# Side-chain recognition between a minibinder and a DUF2922 protein

The target is a DUF2922 domain-containing protein from Bacillota.

Target sequence: MNMPEIKATMVFERADGKKSTVSVSDADPAVTAAELNSAMDLILAKNVFAPDNNEFVKKISGKLISTTTQDFEMSV

Starting minibinder: MDELEELARKIKELKEKASSEFKKKKAQAILDLLYDAIDLLIKAKKSSDKRRKRRLRVIAVILISAVIQAANQLFPGAAEDYDNISFYIDFD

The two are predicted to dock like this:
């Protein structure tokens, strides 16, 4: 039995109109949209990213991605 | 907390050694975000409201992960030793 893996993803628009994603592995499965939104606001306000010299300018989306793996043992 | 303060010292050191004003400004922004996360953890520790404690800690963990990623992007490998810092933050 495999436990689900939870990834929180935050998608921002760059100054050049392209998108960038910041992901948090092993995220708390109880994280809420409000909590994720608050974190994204602070990331924008502090302006800590500038990939290819293009700073983030607005939020696009926040997601929780849950991945569950079922392993089957196959007879030979 | 001691790992977070060590991370802050590392970022400050990298800021001082940075060769460009752009990198110095970004390093300071990263440091400011890290201090915001630490403040949230302090507020969570002081709160008597169980839901508020959890909310503040969840936000702080996300910010710390962003700090680490931003620091490694700006200074490749600089925060590599801190990838597992979330294991030391109490969620309950």
């Amino acid at each position: 039995m495999n436990m689900p893996e939870i990834k929180a993803t935050m998608v921002f628009e760059r100054a050049d109109g392209k998108k960038s994603t910041v992901s948090v592995s092993d995220a708390d499965p109880a994280v809420t949209a409000a909590e994720l939104n608050s974190a994204m606001d602070l990331i924008l306000a502090k302006n800590v990213f500038a990939p290819d010299n293009n700073e983030f300018v607005k939020k696009i989306s926040g997601k929780l991605i849950s991945t569950t793996t079922q392993d089957f043992e196959m007879s030979v | 907390m001691d790992e977070l303060e060590e991370l802050a010292r590392k970022i400050k050191e990298l800021k001082e050694k940075a060769s460009s004003e752009f990198k110095k400004k970004k390093a300071q922004a990263i440091l400011d975000l890290l201090y915001d996360a630490i403040d949230l953890l302090i507020k969570a520790k002081k709160s008597s409201d169980k839901r508020r404690k959890r909310r503040l800690r969840v936000i702080a963990v996300i910010l710390i992960s962003a700090v680490i990623q931003a620091a490694n992007q700006l200074f490749p490998g600089a925060a590599e030793d801190y990838d597992n810092i979330s294991f030391y933050i109490d969620f309950d």

Every structure and every effect on binding described here comes from computational prediction rather than measurement.

## Charged margins

The first design introduces p.Arg55Ser + p.Val61Lys into binder helix 3, and its predicted affinity rises above that of the starting sequence. Arg55 rests against target Glu35; the shorter serine keeps that contact and adds a hydrogen bond. Position 61 has no steady partner before or after, and a few packing contacts lapse elsewhere. The hydrogen bond may explain the gain, but neither change is tested alone. Both carry forward into the current lead.

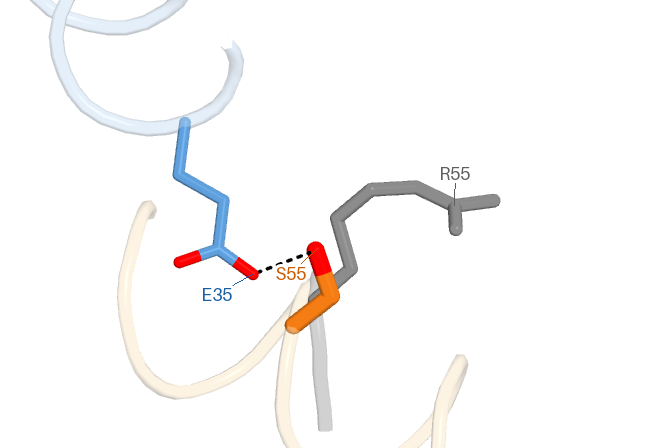
The p.Arg55Ser change, with the old side chain in gray, the new one in orange and target Glu35 in blue. The close-ups each come from a single predicted structure, whose polar contacts are dashed; the discussion ignores those that don't recur across predictions.

The pair p.Lys26Ala + p.Arg54His is expected to weaken the complex greatly. Binder Lys26 hydrogen-bonds to the backbone and side chain of target Asn47 and forms a salt bridge with target Glu55, none of which alanine can do. Binder Arg54 pairs with target Asp28 and Glu35, whereas the mostly neutral histidine offers only a hydrogen bond to Asp28. Lost charge pairing at either site could account for the decline.

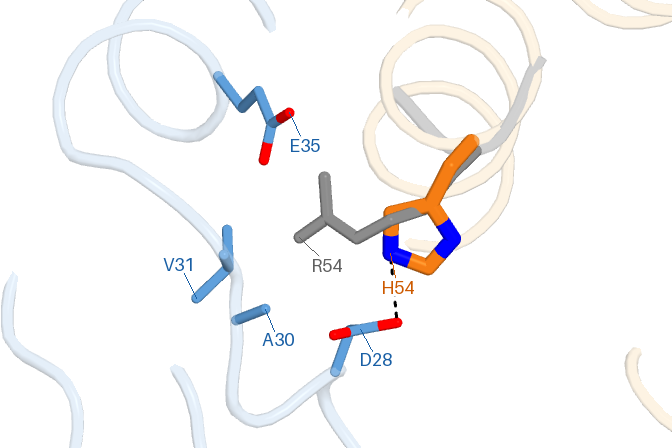
The p.Arg54His change beside target Asp28, Ala30, Val31 and Glu35.

## Helix 3 and the nonpolar center

The predicted consequence of p.Ile62Phe + p.Ala66Gly + p.Gln69Leu is weakened binding. At binder position 62, the ring gives up target Met10 while reaching Ala8, Val31 and Leu36. Gly66 lacks the methyl group that sits against target Ile43 and Phe49, and glycine tends to destabilize helices. Leu69 keeps target Phe49 and adds Val22, but cannot reproduce glutamine's hydrogen bond to the target Ser23 backbone. The new nonpolar contacts apparently do not repay these losses.

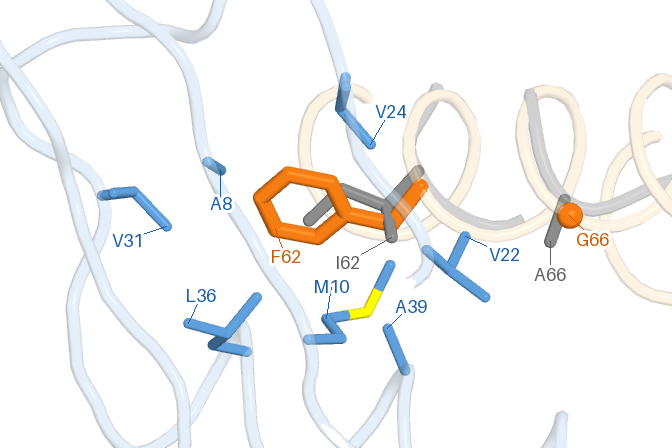
The p.Ile62Phe + p.Ala66Gly changes among target residues including Met10, Val22, Val24 and Ala39.

With p.Asp36Trp + p.Ala66Arg + p.Ala70Pro, computed affinity sinks far below the current lead. The binder cannot be placed reliably, so only the old contacts offer clues. Binder Asp36 forms a salt bridge with target Lys46, while the two alanines fit against the patch formed by target Ile43, Val48 and Phe49. Removing the acid, crowding the patch with arginine and putting proline in a helix are all plausible liabilities.

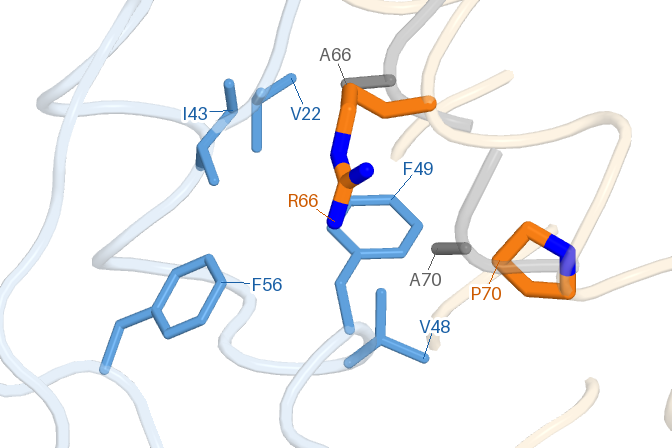
The p.Ala66Arg + p.Ala70Pro changes, shown with target residues including Ile43, Val48 and Phe49.

The design p.Leu63Glu + p.Gln69Met is expected to loosen the complex. Binder Leu63 lies against target Ala39 and Leu42; glutamate keeps only Leu42 and brings a charge to a nonpolar surface. Met69, like leucine before it, contacts target Val22 and Phe49 without bonding to Ser23. The salt bridge from binder Asp36 to target Lys46 also disappears, so the cost may have several sources.

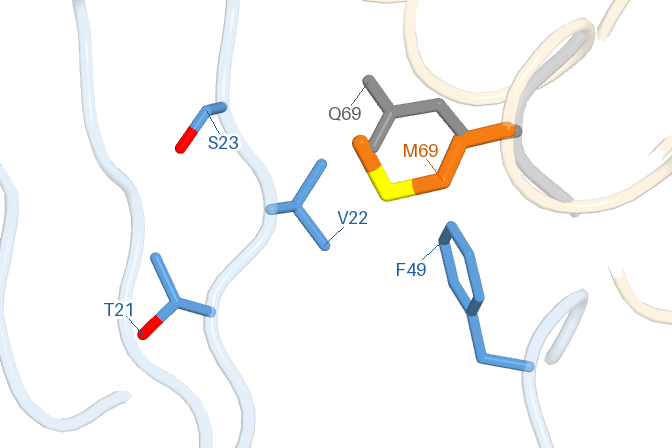
The p.Gln69Met change near target Thr21, Val22, Ser23 and Phe49.

The modelled result of p.Ile59Phe + p.Gln73Arg is much weaker binding. Binder position 59 keeps target Ala39 but trades Glu35 for Ser38. Position 73 leaves target Pro51 for Phe49 and a hydrogen bond to the Thr21 backbone. Meanwhile, binder Leu33 loses target Ile43, and binder Ser55 loses its packing against target Glu35. The larger side chains may disturb how the helices sit, at a cost the new hydrogen bond does not cover.

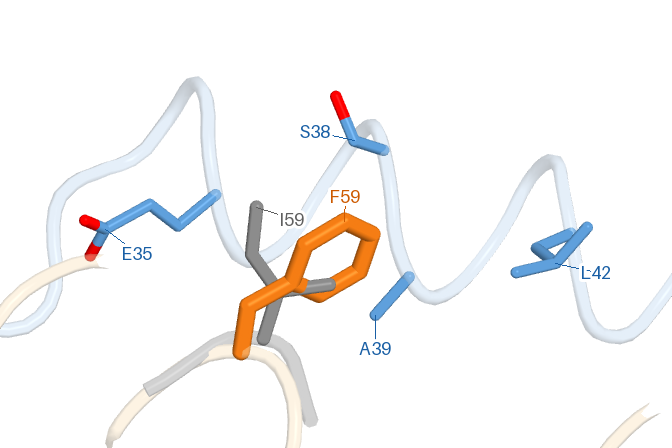
The p.Ile59Phe change facing target Glu35, Ser38, Ala39 and Leu42.

## The surfaces around target Lys46 and Glu35

The predicted affinity of p.Leu33Phe + p.Gln73Tyr falls far below the current lead. Both rings keep their predecessors' target partners: Leu42, Ile43, Lys46 and Val48 for binder position 33, and Pro51 for position 73. The losses lie elsewhere, as binder Asp32 parts from target Lys46 and binder Ile59 from target Ala39. Extra bulk may hold neighboring surfaces apart.

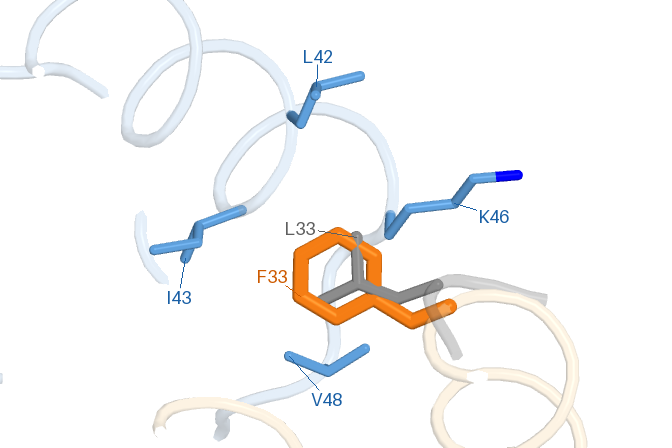
The p.Leu33Phe change among target Leu42, Ile43, Lys46 and Val48.

The combination p.Leu33Phe + p.Val58Phe is expected to weaken the complex severely. Binder Phe58 adds target Ala30 and Glu35 to valine's contacts with Asp28 and Val31, while binder Arg54 loses its salt bridge to Glu35. Phe33 again retains leucine's partners, and the same contacts of binder Asp32 and Ile59 vanish. This recurrence casts suspicion on Phe33, although no design isolates it.

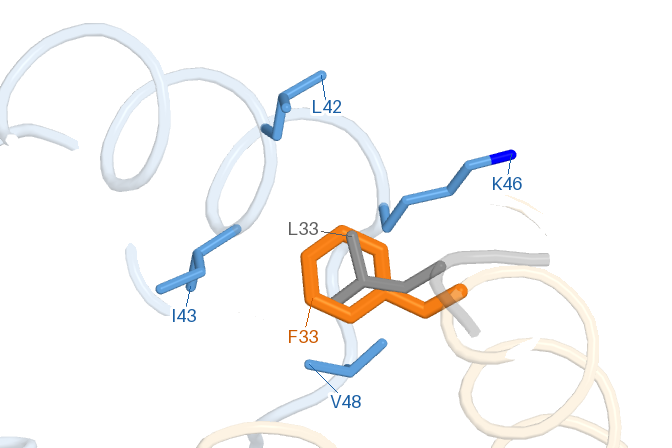
The p.Leu33Phe change in this pairing, with target Leu42, Ile43, Lys46 and Val48.

The computed consequence of p.Ala29Gly + p.Asp32Asn + p.Val58Arg is strengthened binding. Binder Arg58 lies along target Asp28, Ala30 and Val31 and forms a salt bridge with Glu35. Binder Arg54 loses its own salt bridges, and Ser55 its packing against that glutamate. Gly29, like alanine, only grazes the target, and Asn32 maintains contact with target Lys46. Arginine's long stem and charged tip seem well matched to this partly nonpolar, partly acidic patch, but its share of the gain is unresolved. All three changes join the current lead.

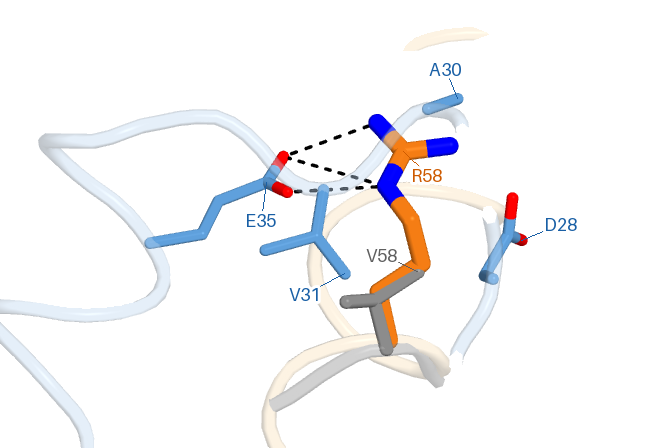
The p.Val58Arg change beside target Asp28, Ala30, Val31 and Glu35.

For p.Leu33Tyr + p.Ile62Trp + p.Ser65Glu, predicted affinity drops far below the new lead, and no trustworthy bound arrangement emerges. In the lead, binder Leu33 nestles beside target Leu42 and Val48, binder Ile62 meets target Met10, Val31 and Ala39, and binder Ser65 touches target Val24. Large rings and an added charge probably suit these mostly nonpolar sites poorly, though there are no new contacts to confirm it.

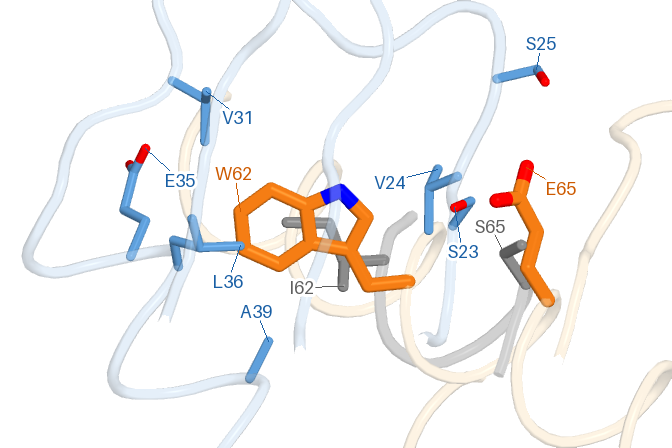
The p.Ile62Trp + p.Ser65Glu changes, shown with target residues including Val24, Val31 and Ala39.

## The scaffold and the target's Asn47 loop

The changes p.Ile11Leu + p.Ser86Pro + p.Asp90Gly are expected to leave the complex about as stable as before. These binder positions, in helix 1, helix 4 and a loop respectively, make no lasting target contact in either form. Salt bridges appear from binder Arg58 to target Asp28 and from binder Lys61 to target Asp26, yet bring no evident benefit. The changes are not kept.

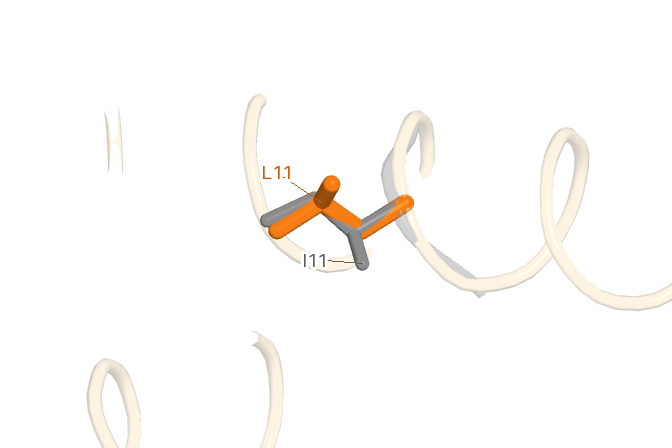
The p.Ile11Leu change, with no target residue near enough to draw.

The predicted outcome of p.Lys10Arg + p.Gln73Glu is roughly preserved binding. Binder position 10, in helix 1, keeps its positive charge and still lacks a target partner. Position 73 only brushes target Phe49, whether as glutamine or glutamate, which may explain why a charge of similar size is tolerated. The current lead stands.

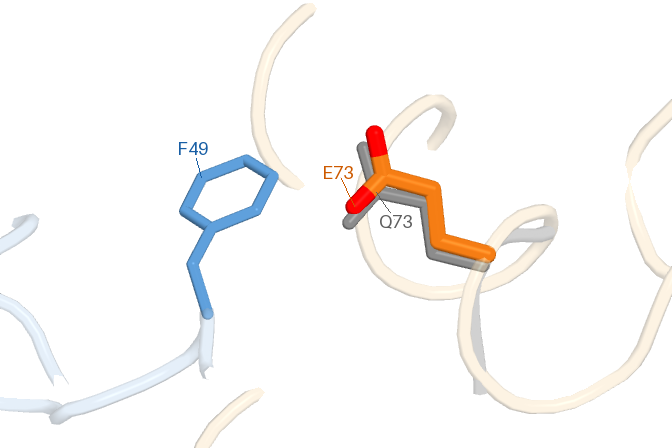
The p.Gln73Glu change next to target Phe49.

With p.Lys26Ile + p.Gly29Pro, modelled affinity sinks far below the current lead. Binder Ile26 merely skims target Val48 and Ala50, abandoning lysine's bonds to target Asn47 and Glu55. Pro29 remains in marginal contact with the target but may distort binder helix 2, since proline lacks a backbone amide hydrogen. Either effect could be costly.

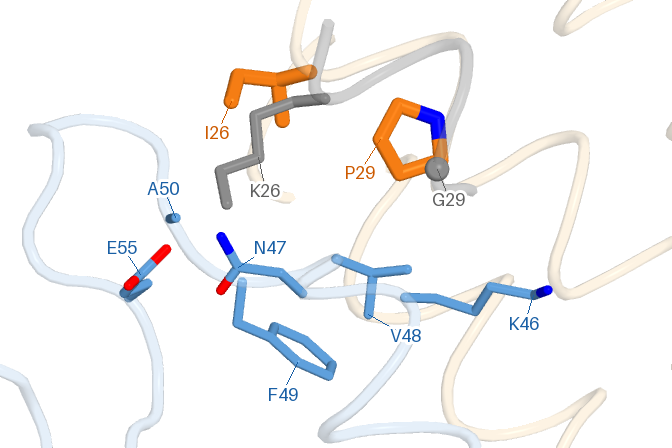
The p.Lys26Ile + p.Gly29Pro changes near target residues including Asn47, Val48, Ala50 and Glu55.

The pair p.Ser20Ala + p.Lys46Gly is expected to leave the strength of the complex essentially unchanged. Binder Ser20 lies in a loop, and the binder's own Lys46 in helix 2. Neither they nor their replacements engage the target steadily, which fits the neutral result. Neither change is retained.

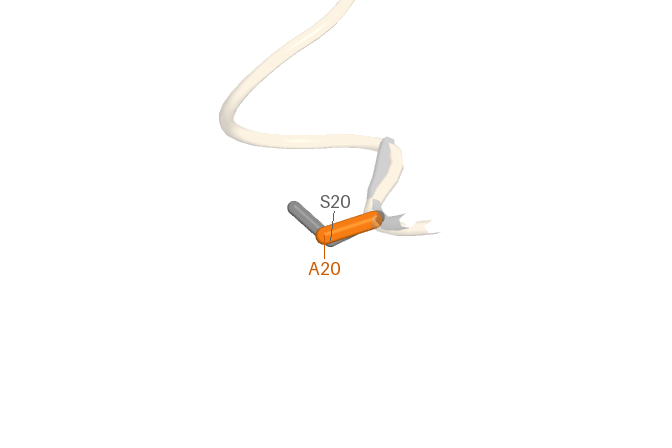
The p.Ser20Ala change, with no target residue in drawing range.

## Across the face of helices 2 and 3

The computed effect of p.Phe22Tyr + p.Leu33Tyr + p.Arg58Tyr is greatly weakened binding. The binder's placement is too uncertain to assign new contacts. In the lead, binder Phe22 touches target Ala50, Leu33 occupies its largely nonpolar site, and Arg58 pairs with target Glu35. Tyrosine cannot supply that salt bridge, and the result agrees with every other design bearing a ring at position 33.

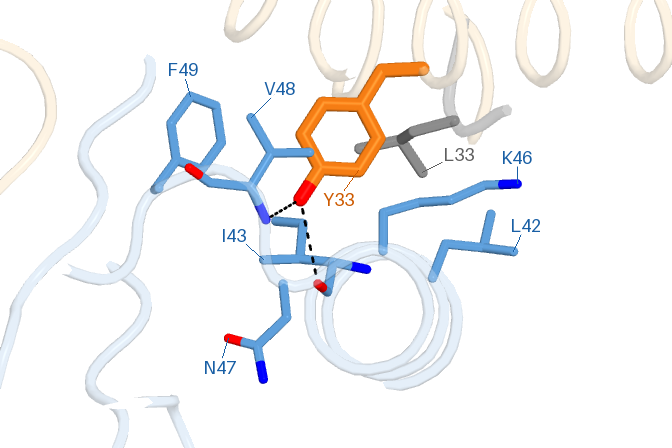
The p.Leu33Tyr change, shown with target residues including Leu42, Ile43, Lys46 and Val48.

The predicted affinity of p.Lys26Leu + p.Ile59Val + p.Ala66Arg lies far below the current lead. Binder Leu26 exchanges lysine's polar bonds for contact with target Phe49 and Ala50, while Val59 keeps isoleucine's target partners, Glu35 and Ala39. Arg66 brings a long, charged side chain against target Val22, Ile43 and Phe49. Although some packing is gained elsewhere, binder Ile30 and Ala70 lose target Val48, and binder Gln69 loses target Phe49. Crowding at the center may compound the loss of Lys26.

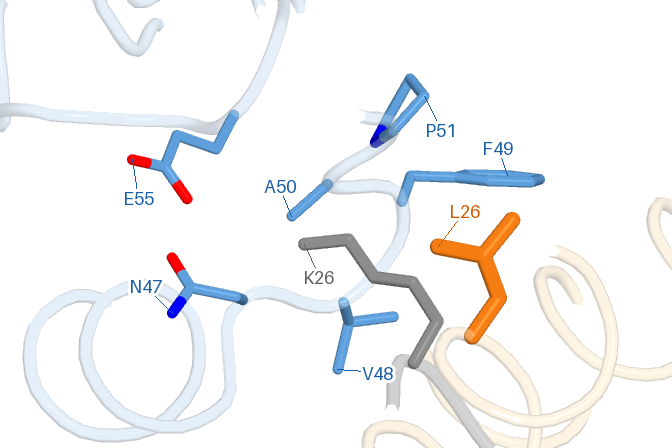
The p.Lys26Leu change near target residues including Asn47, Phe49, Ala50 and Glu55.

## The assembled interface

The best design overall carries p.Ala29Gly + p.Asp32Asn + p.Arg55Ser + p.Val58Arg + p.Val61Lys. Its interface is modelled with confidence, and it is predicted to bind more strongly than the starting minibinder.

Final sequence: MDELEELARKIKELKEKASSEFKKKKAQGILNLLYDAIDLLIKAKKSSDKRRKRSLRRIAKILISAVIQAANQLFPGAAEDYDNISFYIDFD

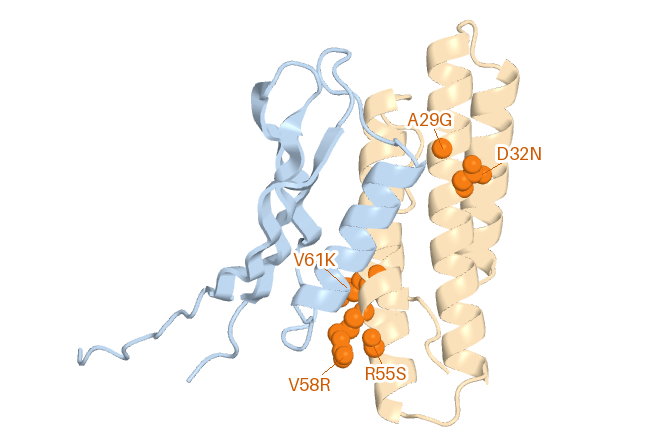
The whole final complex, with the target in pale blue, the binder in pale orange and side chains that differ from the start as orange spheres.

The predictions favor a center built from aliphatic side chains. Binder Ile30, Leu33, Ile59, Ile62 and Leu63 cover the target surface around Ala39, Leu42, Ile43 and Val48. Small residues complete the fit, with binder Ser65 against target Val24 and binder Ala66 and Ala70 against target Phe49.

Around this center, they favor specific polar partners: lysine at binder position 26 for target Asn47 and Glu55, aspartate at 36 for target Lys46, glutamine at 69 for the target Ser23 backbone, and serine at 55 with arginine at 58 for target Glu35. In the final model, binder Lys61 and Phe87 also reach target Asp26.

Because the changes come in groups, each warning is an inference. The predictions most consistently disfavor designs that remove binder Lys26, put an aromatic ring at 33, or replace Ala66 or Gln69. They also argue against rings at 58, 59 or 62, acids at 63 or 65, and proline in the contacting helices.